Target, a DUF1018 domain-containing protein from Bacteroidales: MTEFERGAKVRRINTLMSACRLIPNRTDILALWDARSYDELTDNEIVALQAYMEFAHRAKTTPATDAIRRLRSQVLAHLTKLGMYASPEDWTKVNRFLLQRRICGRLLYMLDAQELQALVRKLRAIGDKKPATTSRPSVQVTPIYIIPGGGPTVVN

Starting minibinder: MSKKEKKKAKKLTKKLKKEIKKGKAINKKLISKLYDSLAKLYDKAKDDKPKRRFFFMVLLNLRGMKKFGTKDGAEEFFKAVENFLKSID

Computed backbone of the complex, before any changes:
């Protein structure tokens, strides 16, 4: 791949990140590749990263079913219980957690129903390890269940 | 690394790349076959971190292509997968 072609792909990747409001998470996305900058990626990795960002963008703009919305809301409720709060204006912390390869390596709106169910089970298992002396969560429910347009609002 | 499984993945990648170059829709059955083949190679690449992370990301991208049917950048993506498979013994 020429340097001109590579530069065009990096510009496209940045455009897709901006469109998905993922610029605040650029470092977390690059960390999927154990990289601090685009210059550390091979040409093959740049092509794969562009494909990943095309997927993220398509998933963000695809309406979710009611079943998917409910599963995403369950994930968000569990994250809140674990101290990872999201607001309509700031998803950076939640995205950073989810973008870890050991968690799922993707954004919430990129997961299918089976993956969301597995993630809910994983988050429950993490929460169940909390000390018994900790106050139980109240019956109050966090108001972050609203996910318009088929995915989390990425205002980051 | 299984030479048989690598040859299968290379053949499927080349076939998908050719279909995309001809303007055909994403062949979801071929995507699934390639996914299964690369998942086996991913599992067998236990202690090779760069190889495992590239396979992991390719598997994620194949899920997206199957789900959305998008061809944007697909030819270049399959070329990159083909080049990677050639670079590993």
């Amino acid at each position: 791949m020429t340097e001109f072609e590579r530069g065009a792909k990096v510009r496209r990747i940045n455009t897709l990140m901006s469109a998905c409001r993922l610029i605040p998470n650029r470092t977390d996305i690059l960390a999927l590749w154990d990289a601090r900058s685009y210059d550390e990626l091979t040409d093959n990795e740049i092509v794969a990263l562009q494909a990943y960002m095309e997927f993220a963008h398509r998933a963000k703009t695809t309406p979710a079913t009611d079943a998917i919305r409910r599963l995403r809301s369950q994930v968000l409720a569990h994250l809140t219980k674990l101290g990872m709060y999201a607001s309509p204006e700031d998803w950076t912390k939640v995205n950073r957690f989810l973008l870890q390869r050991r968690i799922c390596g993707r954004l919430l709106y990129m997961l299918d129903a089976q993956e969301l169910q597995a993630l809910v089970r994983k988050l429950r298992a993490i929460g169940d390890k909390k000390p018994a002396t900790t106050s139980r969560p109240s019956v109050q429910v966090t108001p972050i269940y609203i996910i318009p347009g088929g995915g989390p609002t990425v205002v980051n | 690394m299984s030479k048989k499984e690598k040859k299968k993945a290379k053949k499927l990648t080349k076939k998908l790349k050719k279909e995309i170059k001809k303007g055909k829709a994403i062949n979801k059955k071929l995507i699934s076959k390639l996914y299964d083949s690369l998942a086996k190679l991913y599992d067998k690449a236990k202690d090779d971190k760069p190889k495992r992370r590239f396979f992991f990301m390719v598997l994620l991208n194949l899920r997206g292509m199957k789900k959305f049917g998008t061809k944007d950048g697909a030819e270049e993506f399959f070329k990159a997968v083909e080049n990677f498979l050639k670079s590993i013994d």

All structures and binding effects here are inferred by computation rather than observed.

## Design 1: L60→D

With L60→D, predicted binding goes down. In the binder's third helix, L60 rests against target Y52 and R106. Aspartate forms a salt bridge with R106 but loses Y52, which suggests that the charge pair does not make up for the lost aromatic contact. The starting sequence remains the working design.

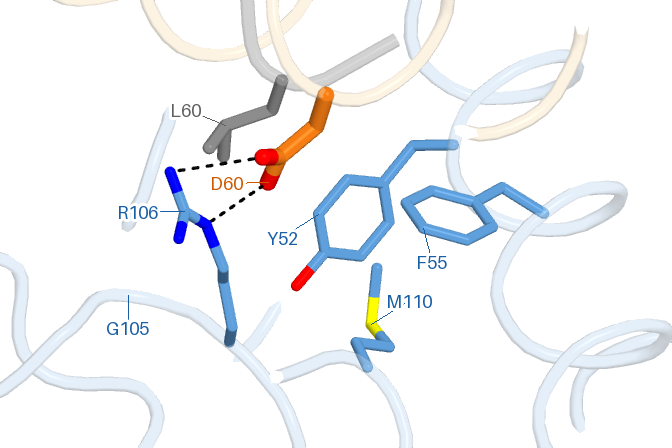
L60→D near target Y52, F55 and R106, with the old side chain in gray, the new one in orange and target residues in blue. The close-ups each come from a single predicted structure, whose polar contacts are dashed; some don't hold up in repeat predictions, and the text doesn't count them.

## Design 2: G64→I

With G64→I introduced, the binder's expected affinity falls sharply. G64, in helix 3, only grazes target F55, and the isoleucine variant has no reliable docked arrangement. A branched side chain probably cannot fit where the helix runs this close to the target. Glycine stays.

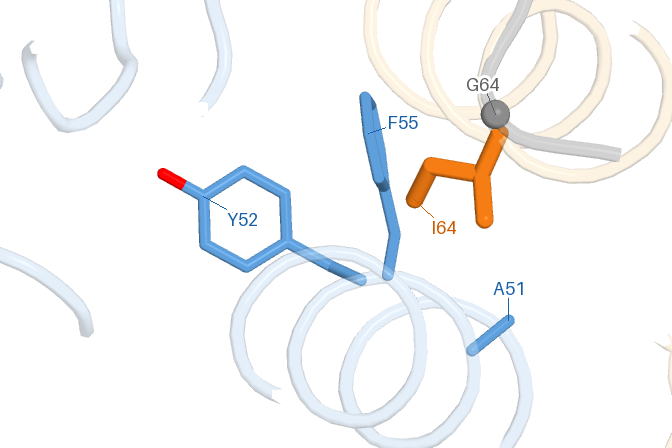
G64→I laid onto the earlier pose, with target A51, Y52 and F55.

## Design 3: P50→D

Against the working design, P50→D computes as positive for binding. Neither residue makes a lasting contact with the target, so the interface does not explain the gain. Aspartate may suit this early part of helix 3, or offset the binder's nearby positive charges. The mutation joins the working design.

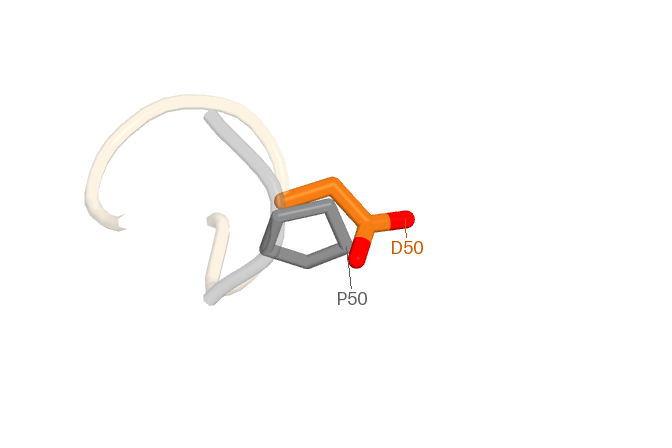
P50→D, with no target residue close enough to be drawn.

## Design 4: F84→Y

If the binder acquires F84→Y, the complex is predicted to be less stable. Both rings, on helix 4, only brush target N44, leaving no contact change to account for the loss. The added hydroxyl may be awkward in the binder's own packing. F84 is retained.

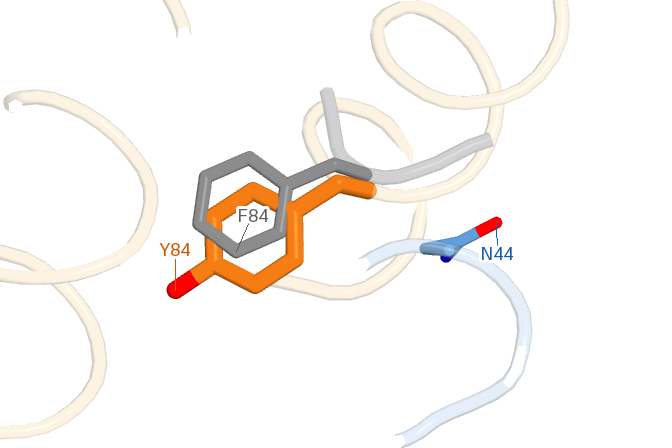
F84→Y beside target N44.

## Design 5: F54→L

F54→L is expected to make the binder much less potent at binding the target. From helix 3, F54 lies against target N44 and E45; with leucine, the complex cannot be modelled with confidence. The broad, flat ring seems to provide a surface that a smaller aliphatic group cannot replace, and it stays.

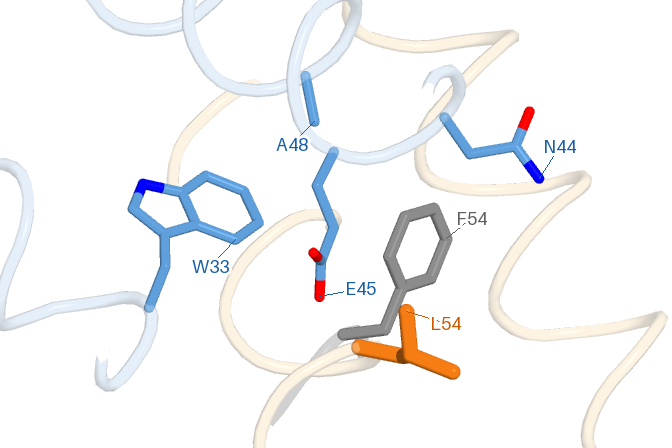
F54→L laid onto the earlier pose, with target W33, N44, E45 and A48.

## Design 6: L60→R

Modelled binding drops steeply with L60→R. In the working design, L60 leans on target R106, while the arginine variant finds no dependable placement. A long, positive side chain beside R106 plausibly brings both repulsion and crowding. The mutation is discarded.

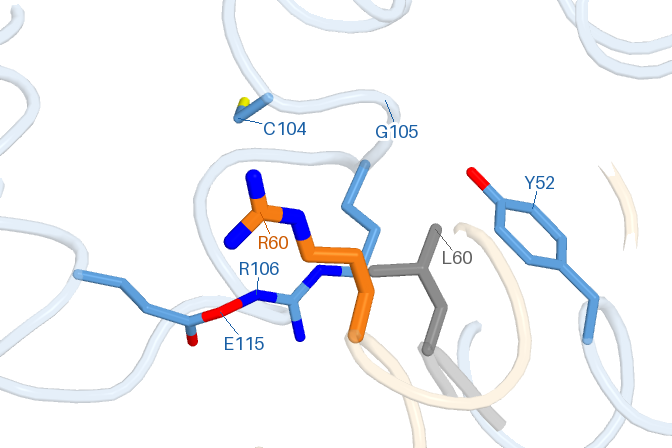
L60→R near target Y52, R106 and E115.

## Design 7: L60→T

Once L60→T is introduced, predicted affinity rises substantially. Where leucine touches only target R106, threonine meets Y52 and F55 as well. The binder settles differently: its F54 reaches target W33 and A48, and its F56 reaches G105. It gives up contact between its K67 and target D112, along with T70 packing and a D72 salt bridge to target R58.

A compact, uncharged residue apparently lets helix 3 seat better than leucine or either charged replacement does. T60 is carried forward.

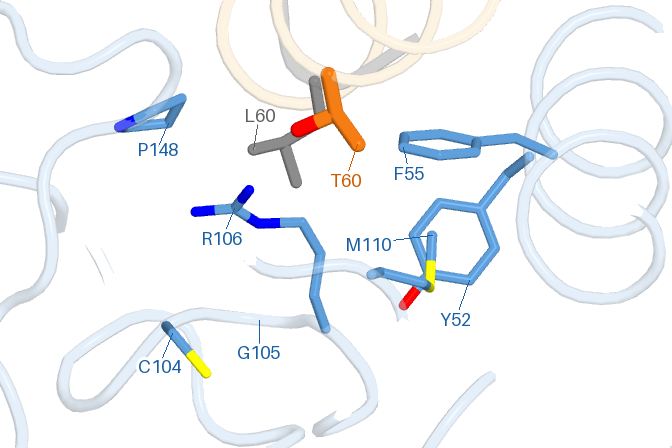
L60→T among target Y52, F55 and R106.

## Design 8: F77→L

The computed effect of F77→L, relative to the working design, is negative for binding. F77 on helix 4 sits against target A51, and leucine touches both A48 and A51. The binder also moves, bringing its M57 to target L32 and A48 while its F54 leaves A48. The ring may hold the helices in a better arrangement, despite leucine's added contacts. F77 remains.

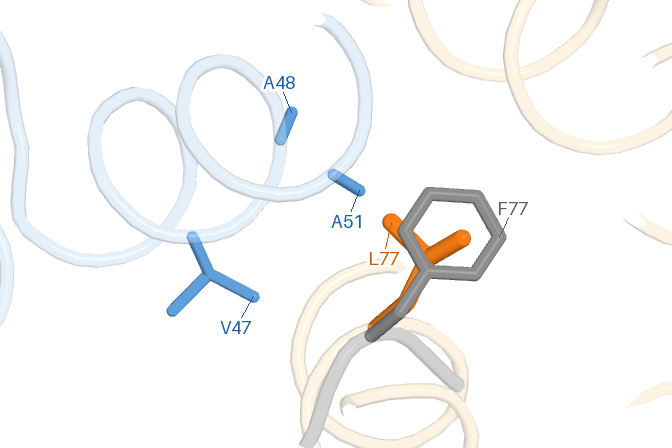
F77→L facing target V47, A48 and A51.

## Design 9: Y35→L

Should the binder take on Y35→L, the modelled complex becomes far less stable. Neither side chain at this helix 2 position engages the target consistently. Elsewhere, binder M57 gains target L32, and binder R63 loses its salt bridge to target D112. These changes do not clearly explain so large a loss; tyrosine may support the binder's fold. It is kept.

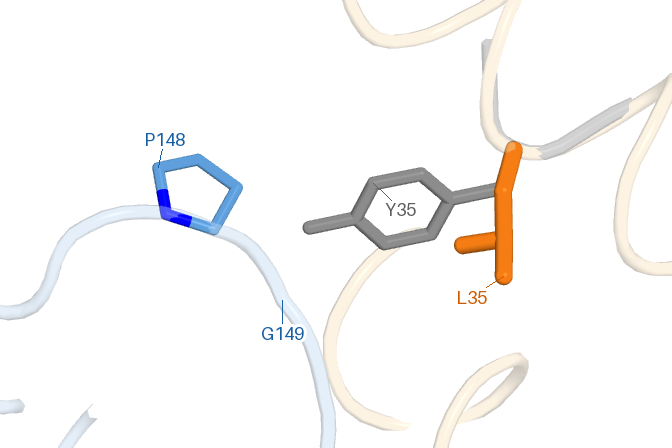
Y35→L, with target P148 and G149.

## Design 10: T70→I

T70→I is predicted to yield a more potent binder than the working design. In the loop after helix 3, threonine hydrogen-bonds to target R58. Isoleucine instead nestles against target E54, F55 and R58, probably benefiting from the aromatic ring and the carbon stems of the charged residues.

The backbone of binder F68 now hydrogen-bonds to R58, and binder M57 gains target L32, although binder D72 comes near the like-charged target E54. I70 enters the working design.

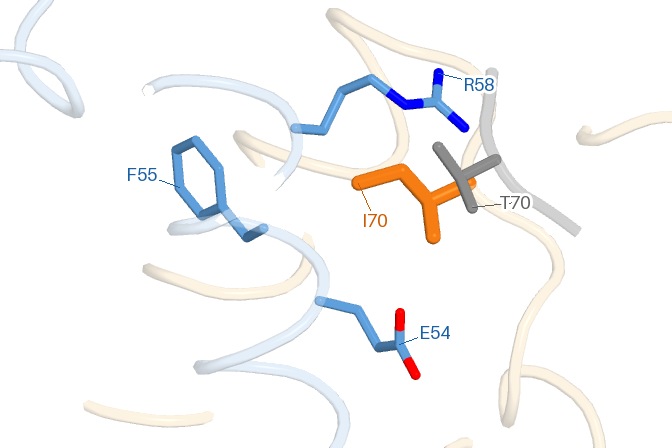
T70→I against target E54, F55 and R58.

## Design 11: K49→A

With K49→A, predicted binding stays about where it is. The helix 3 lysine only skims target D34, and alanine has no persistent contact. Despite the opposite charges, that encounter appears to contribute little. The working design keeps K49.

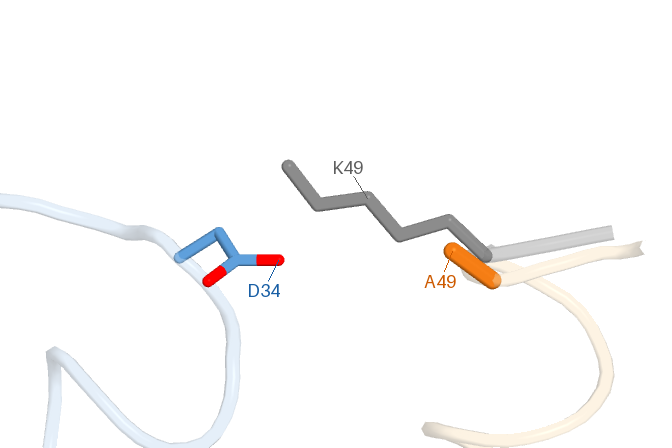
K49→A near target D34.

## Design 12: A80→M

On introducing A80→M, expected affinity falls. On helix 4, alanine fits against target N44 and V47, and methionine extends to A48 too. However, binder F54 loses target W33 and A48, and binder R63 loses its packing against target E115. The longer side chain seems to intrude on space that F54 uses better, so alanine stays.

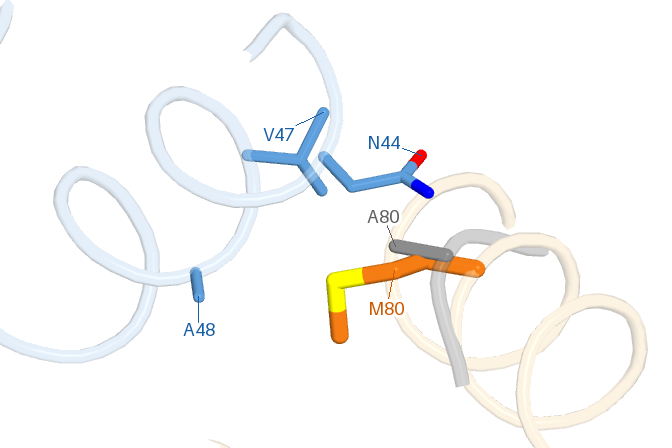
A80→M beside target N44, V47 and A48.

## Design 13: M57→F

Compared with the working design, M57→F computes as roughly flat for binding. Both helix 3 side chains contact target L32, W33 and Y52, though binder R53 loses L32 in the variant. This hydrophobic patch appears to accept a flexible chain or a ring about equally. M57 is retained.

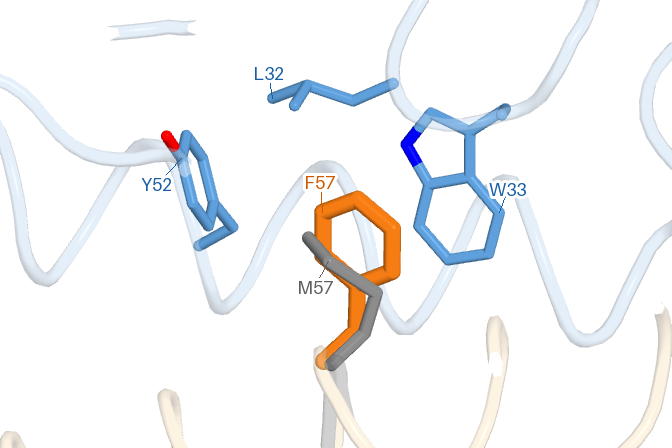
M57→F with target L32, W33 and Y52, the old binder laid onto the new pose.

## Design 14: N61→L

Assuming the binder acquires N61→L, the predicted complex is much less stable. From helix 3, asparagine hydrogen-bonds to the backbone of target A48 and Y52 while touching A51 and Y52. Leucine preserves the packing but cannot form those bonds. Binder F54 also loses target W33 and A48, and binder F68 loses its hydrogen bond to target R58. The amide likely fixes the helix's position, and N61 stays.

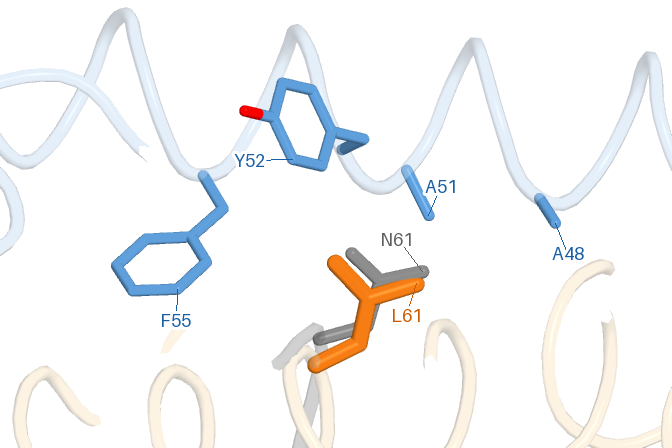
N61→L among target A48, A51, Y52 and F55.

## Design 15: F56→R

By prediction, F56→R leaves the binder less potent than the working design. F56, on helix 3, covers target R101 and G105. Arginine instead touches target W33 and forms a salt bridge with D34, while lying near positive R101.

The binder repositions: its R53 gives up target L32 and its own D34 salt bridge for the E40 backbone and packing against E45. The new arginine seems to displace an existing charge pair while sacrificing the ring's contacts. F56 is kept.

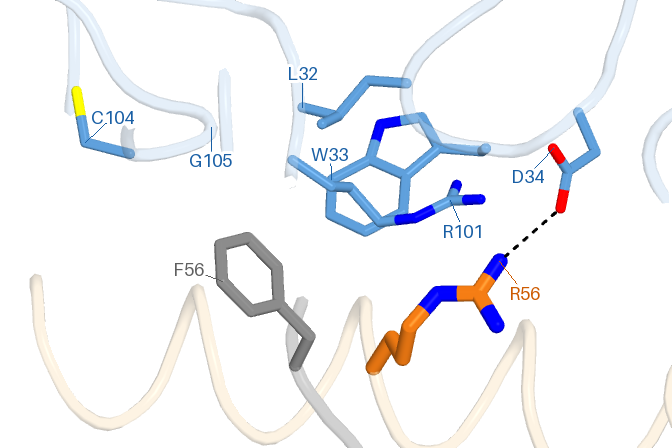
F56→R near target W33, D34, R101 and G105.

## Design 16: F77→Y

Computed binding goes down with F77→Y. Phenylalanine contacts target A51; tyrosine adds V47 and A48, while binder D72 loses contact with target E54. The hydroxyl may be poorly suited to this nonpolar patch. As with leucine here, touching more of the target brings no predicted gain, and F77 stays.

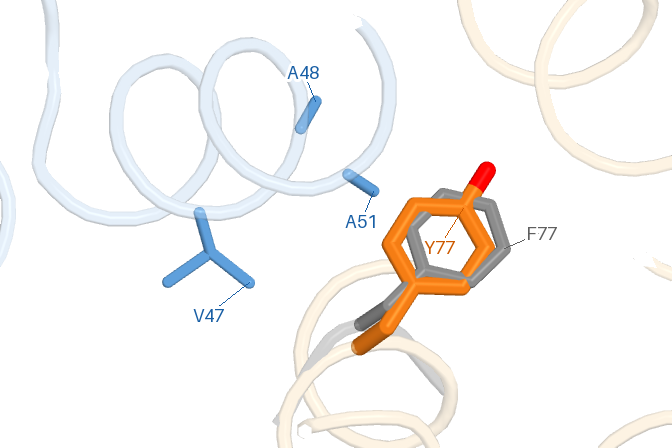
F77→Y facing target V47, A48 and A51.

## The resulting design

The best design combines P50→D, L60→T and T70→I. It is predicted to bind far better than the starting minibinder, with a confidently modelled interface.

Final sequence: MSKKEKKKAKKLTKKLKKEIKKGKAINKKLISKLYDSLAKLYDKAKDDKDKRRFFFMVLTNLRGMKKFGIKDGAEEFFKAVENFLKSID

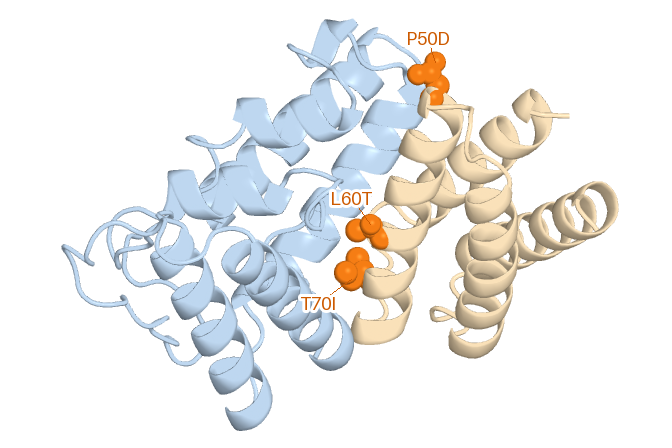
The final complex, with the target in pale blue, the binder in pale orange and the side chains that differ from the start as orange spheres.

## What the target wants

The predictions favor an interface carried by binder helix 3. They call for phenylalanine at 54 against target W33, N44, E45 and A48, phenylalanine at 56 over R101 and G105, and methionine or phenylalanine at 57 against L32, W33 and Y52. Compact, uncharged threonine suits position 60, beside target Y52, F55 and R106, and asparagine at 61 supplies hydrogen bonds to the target backbone. Around these, binder R53 pairs with target D34 and E45, and binder R63 with D112 and E115, though neither arginine is varied here.

Further along, binder F68 and a hydrophobic I70 cover target F55 and R58. On helix 4, the models prefer phenylalanine at 77 and small alanine at 80, while E76 pairs with target K9. Binder Y35, D50 and F84 are also favored despite little or no target contact.

The predictions argue against bulk at 64 or 80, charge at 60, arginine at 56, leucine at 35, 54, 61 or 77, and tyrosine at 77 or 84. An extra contact or salt bridge offers no expected benefit in these designs when it comes at the cost of how helix 3 sits on the target.